A methionine on one helix of the target, an HTH LysR-type domain-containing protein from Gammaproteobacteria, lies just where the CDR loops of our nanobody converge. Every structure and binding outcome here comes from computation, not experiment.

The target sequence is: MHLPPVRQLQYLVALREELHFGKAVRSLNVTQSTLSSGIRELEISLGITLVERTNRSVSFTTAGEKITDRARYVLMQVEDPVTEAKSFTDPLALPLKLGAIPTIASFVMGNFAYALRKANPGLHQHIRENTTANLIAELLDNKLDLALLALPYDVGGLKPA

The starting nanobody is: EVQLVESGGGLVQPGGSLRLSCAASGFTSDYYVMAWFRQAPGKEREGVSGIRSYRGRTYYADSVKGRFTISSDNAKNTVYLQMNSLRPEDTAVYYCARRYFFLSYDILDDRYNYWGKGTLVTVSS

Structure prediction before any mutation:
Amino acid sequence: MHLPPVRQLQYLVALREELHFGKAVRSLNVTQSTLSSGIRELEISLGITLVERTNRSVSFTTAGEKITDRARYVLMQVEDPVTEAKSFTDPLALPLKLGAIPTIASFVMGNFAYALRKANPGLHQHIRENTTANLIAELLDNKLDLALLALPYDVGGLKPA
Amino acid sequence: EVQLVESGGGLVQPGGSLRLSCAASGFTSDYYVMAWFRQAPGKEREGVSGIRSYRGRTYYADSVKGRFTISSDNAKNTVYLQMNSLRPEDTAVYYCARRYFFLSYDILDDRYNYWGKGTLVTVSS
């Protein structure tokens, strides 16, 4: 079994985003022949049609949509080795993973995150908004370091750092 | 059709705050790199701040570190820039930009696939 090159997965993802060969090749800085042959080679190696084109349009098959979702996930995972490597040289290089509920997100981002970064200029912050239930789940799974859930806070469940 | 729409610009006094929003529509993936750029009159466009959707890692130009905070709300397909302690030199048109997550360019490099039309921020003493 031969695995497809990562570049062919990138071509597939870019073509899905643009649904237009010309736009995709410009964004990837490759030729149209390179993109077209890369997609064709991927289809041959997988034994399935992913992309249908006419003189005027590009569309994805049902299989093409599903394989593209898988390709996006694979490509995103490449970031994790890079981030892991940085943790061996500088613990502050790891992102501080912060979450907040949407009702207080503006306040949190404007005041808390700003103050924290001002005090720690080298700190990288992972900041997102989510529901209370999801934030608690992410804390328990160690996907967040801190969560700001409501004002006033439930201080019974929080410890000052 | 894919689209990026900035909002939240305006006039503010030095030391004040503004929050910019960039609403993304028409995109088929939650995996992205998005950034804010700015261009002051007579100057080159410069990167301000960026965010990667996967793991939410954030990046800042040295000139705004400690004052600006980028964040995202994936449920709303929106990226925010909270700008605090604003200075007259922050006066510029601020542009939202989005690119493929797998490109190797520096996040503050302006080689982005999609651009909004910009929103004006004026910091006047």

That methionine is Met76, and the binder's Tyr31, Tyr54 and Phe101 all rest against it. CDR2 faces the target's acidic Glu79 and Asp80 and the strand around His126. CDR3 covers a hydrophobic patch formed by the target's Val13, Leu28 and Leu75, near Glu17 and Glu18. Each round alters the best design so far, which I call the parent.

We begin with Gly56→Pro/Thr58→Lys in CDR2. Gly56 only grazes the target's Gln125, His126 and Ile127, while Thr58 lies against Gln125 and hydrogen-bonds to its backbone. Predicted binding after these changes is worse than the parent's, and no reliable pose emerges. Proline may strain the loop, or lysine may forfeit the threonine's hydrogen bond; we cannot separate the two. Neither is kept.

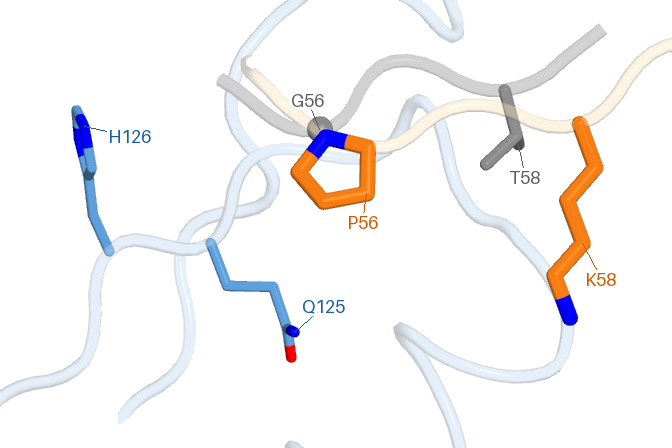
Gly56→Pro/Thr58→Lys, with old side chains in gray, new ones in orange, and the target's Gln125 and His126 in blue. Each close-up shows one of several predicted models, with close polar atoms joined by dashes; some don't hold up in repeat predictions, and the text doesn't count them.

Next, Gly56→Asp alone puts a charged side chain where the glycine skims that strand. Following this change, the modelled complex is about equally stable. Asp56 leans on the target's His126, but the binder's Ser72 loses its backbone hydrogen bond to the target's Glu129. Gain and loss may cancel, and the parent stays.

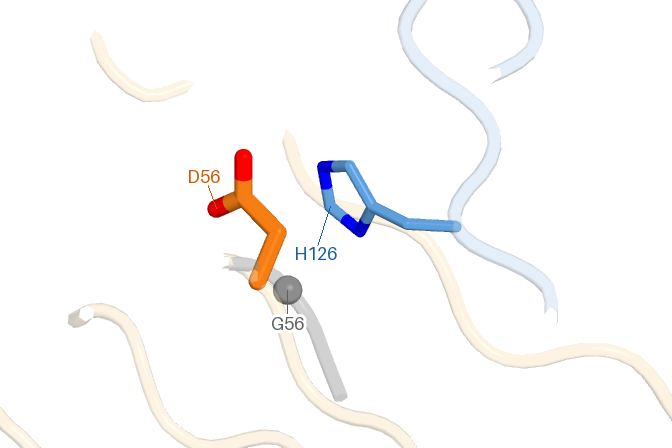
Gly56→Asp beside the target's His126.

Phe102→Glu replaces the CDR3 ring that sits among the target's Gln10, Val13, Leu28 and Leu75. For this variant, predicted affinity falls sharply. It cannot be placed with confidence, but burying a carboxylate among mostly aliphatic side chains would probably be costly, since it must shed water with no countercharge in return. Phe102 stays.

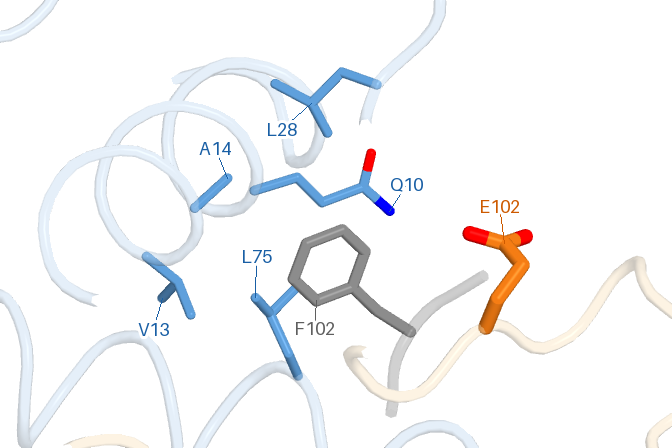
Phe102→Glu laid onto the parent's pose, among the target's Gln10, Val13, Ala14, Leu28 and Leu75.

Tyr54→His alters a CDR2 residue that lies across the target's Met76, Gln77, Glu79 and Asp80, hydrogen-bonding to Gln77 and Asp80. The variant is predicted to bind about as well as the parent. His54 lets go of Gln77 but preserves the rest, including the bond to Asp80, so a smaller polar ring seems able to do much the same job. The change is not adopted.

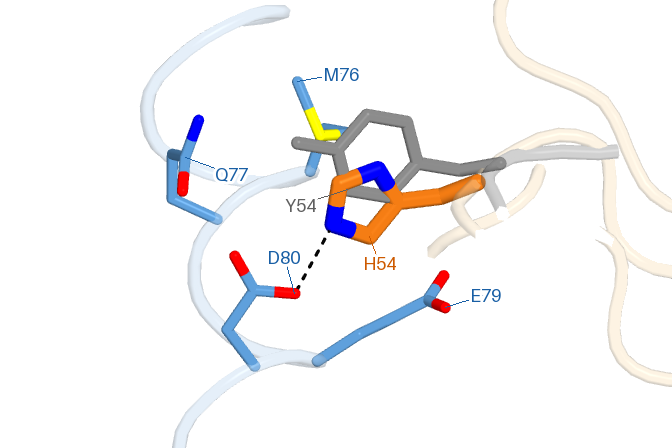
Tyr54→His with the target's Met76, Gln77, Glu79 and Asp80.

Next door, Arg55→Asn replaces a residue that forms a salt bridge with the target's Asp80 and a backbone hydrogen bond to its His126. Binding after the change is computed to be worse than the parent's. There is no trustworthy pose to inspect, though a short, neutral amide presumably cannot stand in for the ion pair. We keep Arg55.

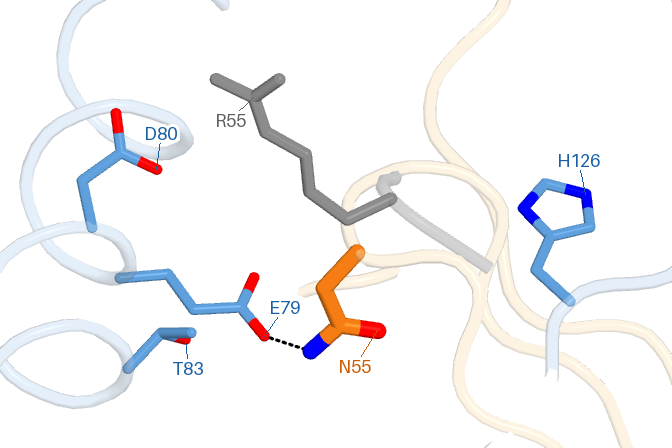
Arg55→Asn with the target's Glu79, Asp80, Thr83 and His126.

Tyr54→Leu/Phe101→Glu changes two rings on the same target helix: Tyr54 spans Met76 to Asp80, and Phe101, in CDR3, touches Arg72, Leu75 and Met76. Following these changes, the complex is predicted to be far less stable, and its geometry is uncertain. Leucine's side chain cannot hydrogen-bond and glutamate is a poor match for leucine and methionine, so either could be responsible. Both are dropped.

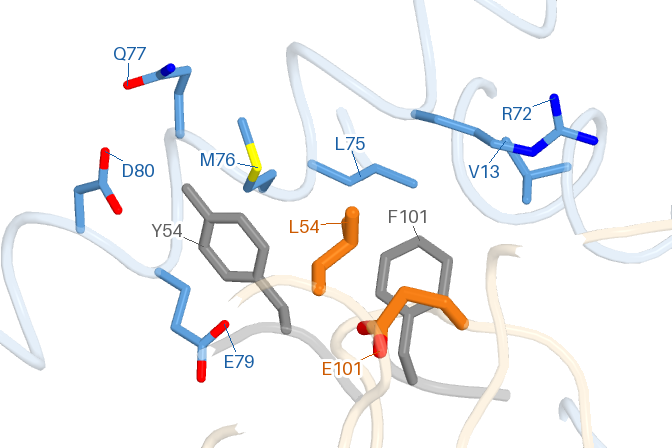
Tyr54→Leu/Phe101→Glu with target residues including Arg72, Leu75, Met76 and Asp80.

Phe102→Gln/Tyr114→Asn swaps the ring on the hydrophobic patch along with a CDR3 tyrosine that hydrogen-bonds to the target's Glu18. Expected affinity for the target drops steeply, with no dependable pose. As with glutamate at 102, a polar group may be unwelcome on that patch, although the shorter reach of Asn114 could contribute. The parent stands.

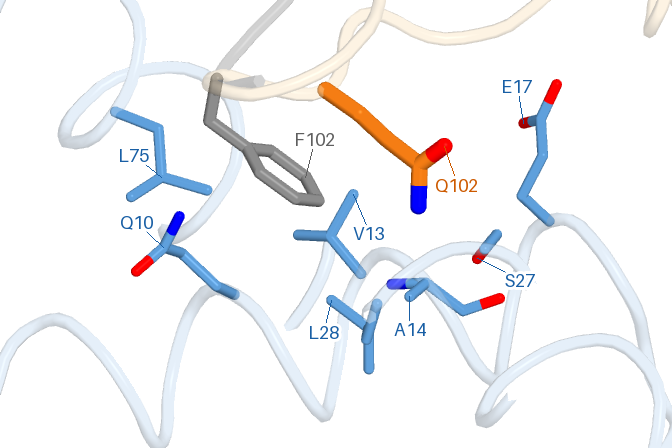
Phe102→Gln with target residues including Gln10, Val13, Leu28 and Leu75.

Arg57→Asn/Tyr100→His involves both CDR2 and CDR3. Arg57 hydrogen-bonds to the backbone of the target's Ala93; Tyr100 rests on its Ala14, Glu17, Glu18, Ser27 and Leu28 and hydrogen-bonds to Glu18. This variant is predicted to bind better and becomes the parent. Asn57 now hydrogen-bonds to the target's Glu79, Thr83 and His126, and His100 to its Glu17, Glu18 and Ser27. Compact polar groups may suit both surroundings, but neither change can take the credit alone.

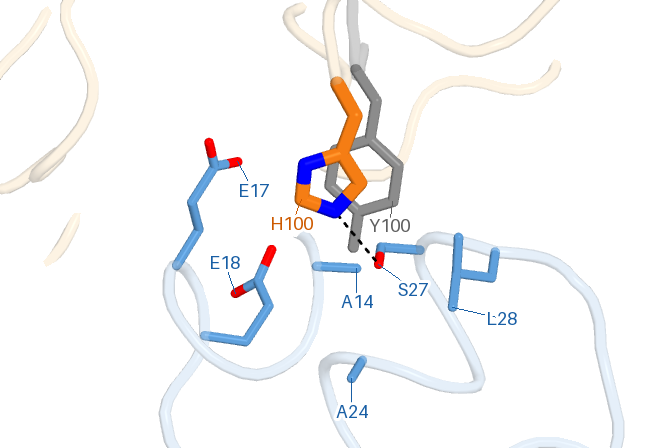
Tyr100→His with target residues including Ala14, Glu17, Glu18 and Ser27.

On that background, Tyr114→Arg replaces the binder tyrosine that both touches and hydrogen-bonds to the target's Glu18. Modelled binding after the change is better than the parent's. Arg114 forms a salt bridge with Glu18, which apparently outweighs having the target's positive Lys23 close by. Other contacts shift too: the binder's Ile51 reaches the target's His126, and Tyr105 reaches its Val82 and Thr83, while Asn57 loses its bond to Glu79. Arg114 is carried forward.

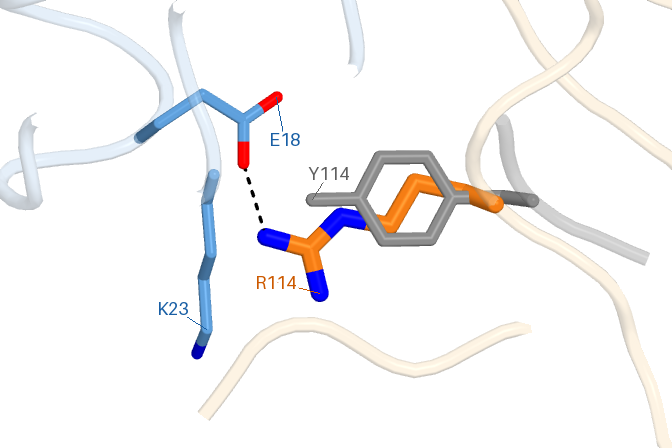
Tyr114→Arg with the target's Glu18 and Lys23.

Arg52→Ile changes a CDR2 residue that lies along the target's Glu79 and pairs with its charge. Following the change, the computed complex is much less stable. Ile52 finds no lasting contact, and the binder's Tyr54 loses its hydrogen bonds to the target's Gln77 and Asp80, turning to Glu79 instead. The salt bridge probably helps position the loop as well as attracting it. Arg52 remains.

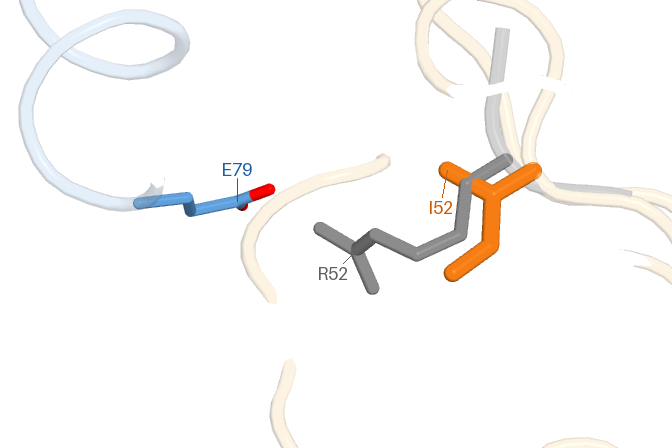
Arg52→Ile beside the target's Glu79.

Tyr54→Phe removes just the hydroxyl from a residue that covers the target's Met76, Glu79 and Asp80 and hydrogen-bonds to Gln77 and Asp80. For this variant, predicted affinity falls relative to the parent. Phe54 touches only Met76, which suggests that a polar group is what holds the ring against the acidic part of the helix. We keep the tyrosine.

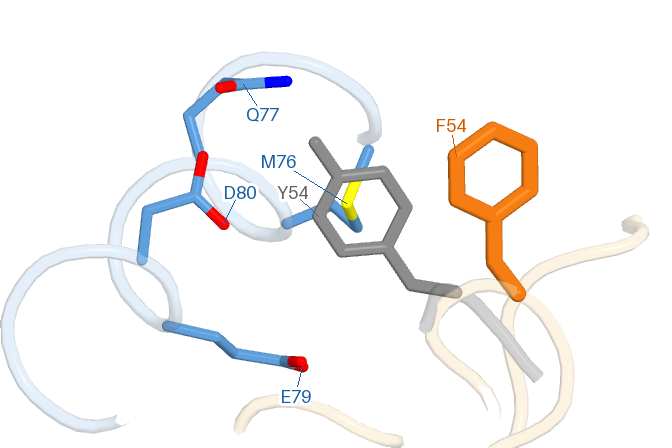
Tyr54→Phe with the target's Met76, Gln77, Glu79 and Asp80.

Arg111→Gln neutralizes a CDR3 arginine that rests against the target's Arg26. The variant is predicted to bind far worse and is set aside. Gln111 has no persistent partner; the binder's Ile51 and Ser72 also lose contacts with the target's His126, and Tyr105 its bond to Thr83. Losing a contact between like charges hardly explains so large an effect, so Arg111 may help shape the loop.

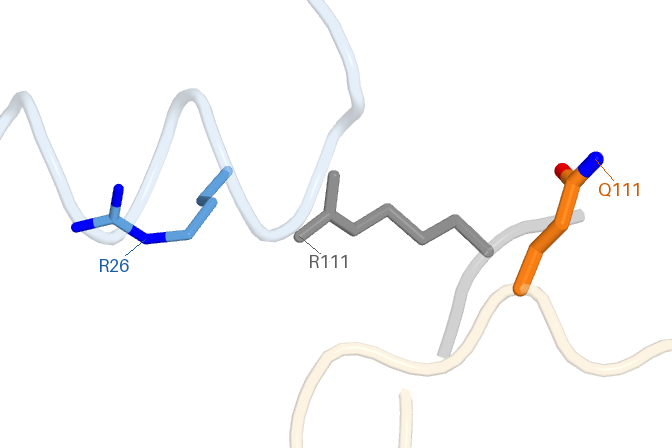
Arg111→Gln beside the target's Arg26.

Asn57→Leu/Arg111→Glu puts an acid opposite that same Arg26 and replaces an asparagine that by now only brushes the target's Thr83 and Ala93. Binding after these changes is expected to be worse than the parent's. Leu57 meets the target's Pro95, but Glu111 forms no stable contact despite its complementary charge, and the binder's Ile51 and Tyr105 again lose contacts. That fits a structural role for Arg111, though the leucine's share is unknown. Neither change is retained.

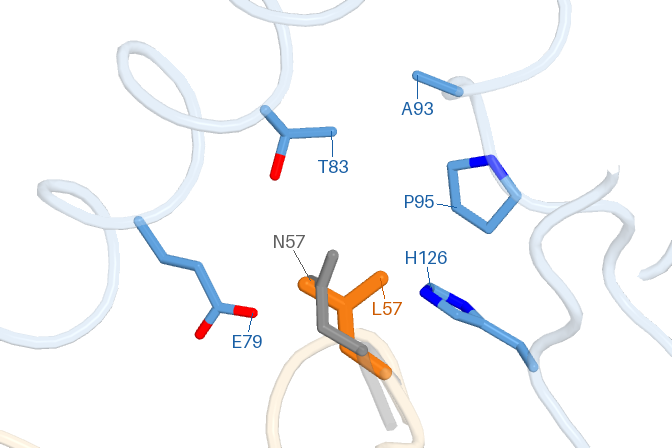
Asn57→Leu with the target's Glu79, Thr83, Ala93, Pro95 and His126.

In CDR1, Tyr31→Gly removes a ring that lies on the target's Arg72 and Met76. Following this change, the complex is predicted to be more stable, and we have a new parent. Gly31 scarcely reaches either residue. Meanwhile the binder's Phe27 settles against the target's Glu17, and Tyr54 trades its hydrogen bond to Gln77 for packing. The contacts do not fully explain the gain; perhaps glycine lets CDR1 sit more comfortably.

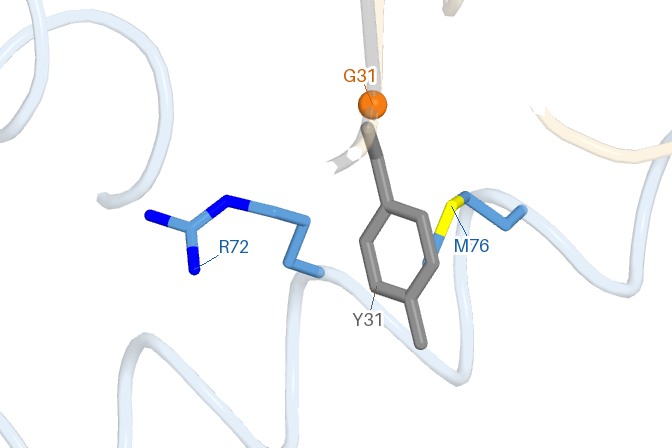
Tyr31→Gly with the target's Arg72 and Met76.

Tyr54→Asn puts a small amide in place of the ring, which now covers the target's Met76, Gln77, Glu79 and Asp80 and hydrogen-bonds to Asp80. Computed affinity for this variant falls a long way. Asn54 retains only Met76, and the binder's Arg52 stops packing against the target's Glu79. Polarity without a ring's reach and surface seems insufficient, so Tyr54 stays.

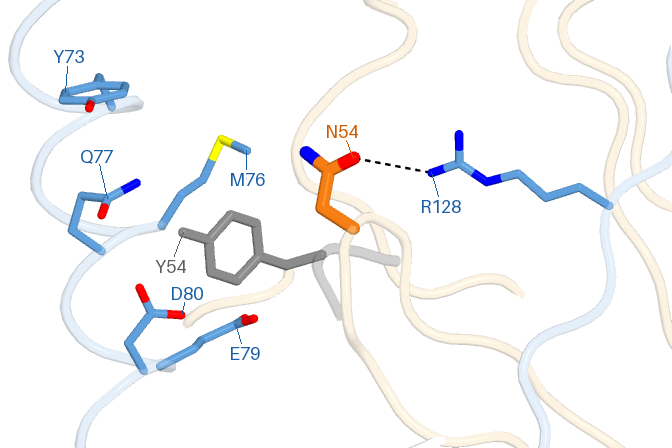
Tyr54→Asn with target residues including Met76, Gln77, Glu79 and Asp80.

Arg114→Tyr restores the starting residue where the binder's arginine pairs with the target's Glu18, near Lys23. The variant is modelled as binding worse. Tyrosine still touches and hydrogen-bonds to Glu18, but the salt bridge is gone, as are those from the binder's Glu1 and Arg98 to the target's Lys23 and Glu17, respectively. Charge pairing again appears preferable here, and Arg114 is kept.

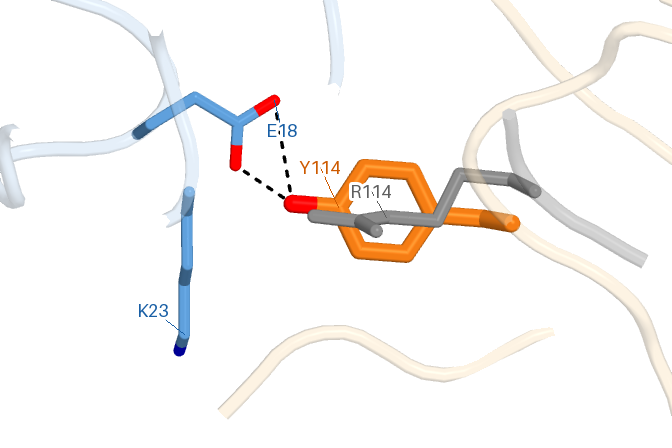
Arg114→Tyr with the target's Glu18 and Lys23.

Gly56→Ser/Arg98→Tyr alters the glycine that skirts the target's Pro95, Gln125 and His126, together with the CDR3 arginine paired with its Glu17. Predicted binding after these changes is far worse than the parent's, and no convincing pose results. Since position 56 tolerates aspartate in an earlier parent, I suspect the loss of Arg98's salt bridge, but this round does not isolate it. Both changes are discarded.

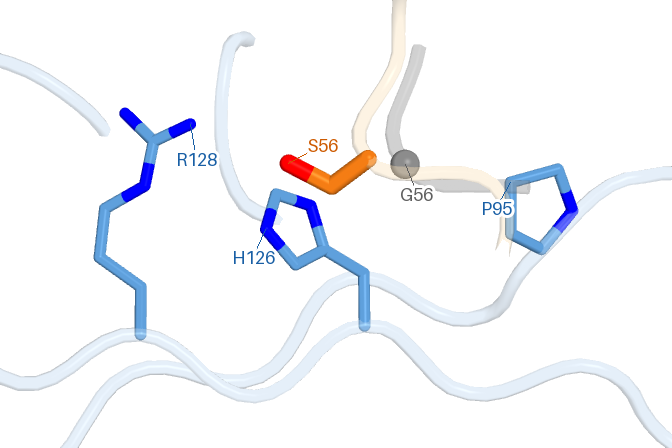
Gly56→Ser laid onto the parent's pose, with the target's Pro95, His126 and Arg128.

The best design overall carries Tyr31→Gly/Arg57→Asn/Tyr100→His/Tyr114→Arg. It is predicted to bind far better than the starting nanobody, and its interface is modelled with confidence.

Its sequence is: EVQLVESGGGLVQPGGSLRLSCAASGFTSDGYVMAWFRQAPGKEREGVSGIRSYRGNTYYADSVKGRFTISSDNAKNTVYLQMNSLRPEDTAVYYCARRHFFLSYDILDDRYNRWGKGTLVTVSS

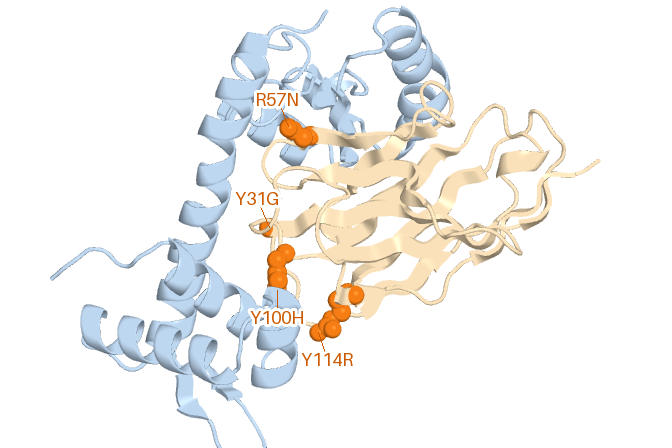
The whole final complex, with the target in pale blue, the binder in pale orange, and side chains that differ from the start as orange spheres.

For this target, the predictions favor a hydrophobic center surrounded by matched charges and hydrogen bonds. The binder's Phe101 and Phe102 supply the center, covering the target's Val13, Leu28, Leu75 and Met76. Around them, the target's acids are best met by arginines: binder position 52 for Glu79, 55 for Asp80, 114 for Glu18 and, less certainly, 98 for Glu17. Position 54 calls for a ring that can also hydrogen-bond to the target's Asp80, either tyrosine or histidine. The binder's Asn57 and His100 are favored as a pair, and glycine is preferred to tyrosine at 31. Framework residues such as Thr69, Ser71 and Ser72 also meet the target, around Arg117, His126 and Ile127, though no round tests them.

The same predictions argue against polar or acidic replacements for the central phenylalanines, most clearly at 102, against neutralizing the salt-bridging arginines, and against giving up either the ring or the polar group at 54. They also favor leaving the binder's Arg111 alone, since it seems to matter far more than its direct contact suggests.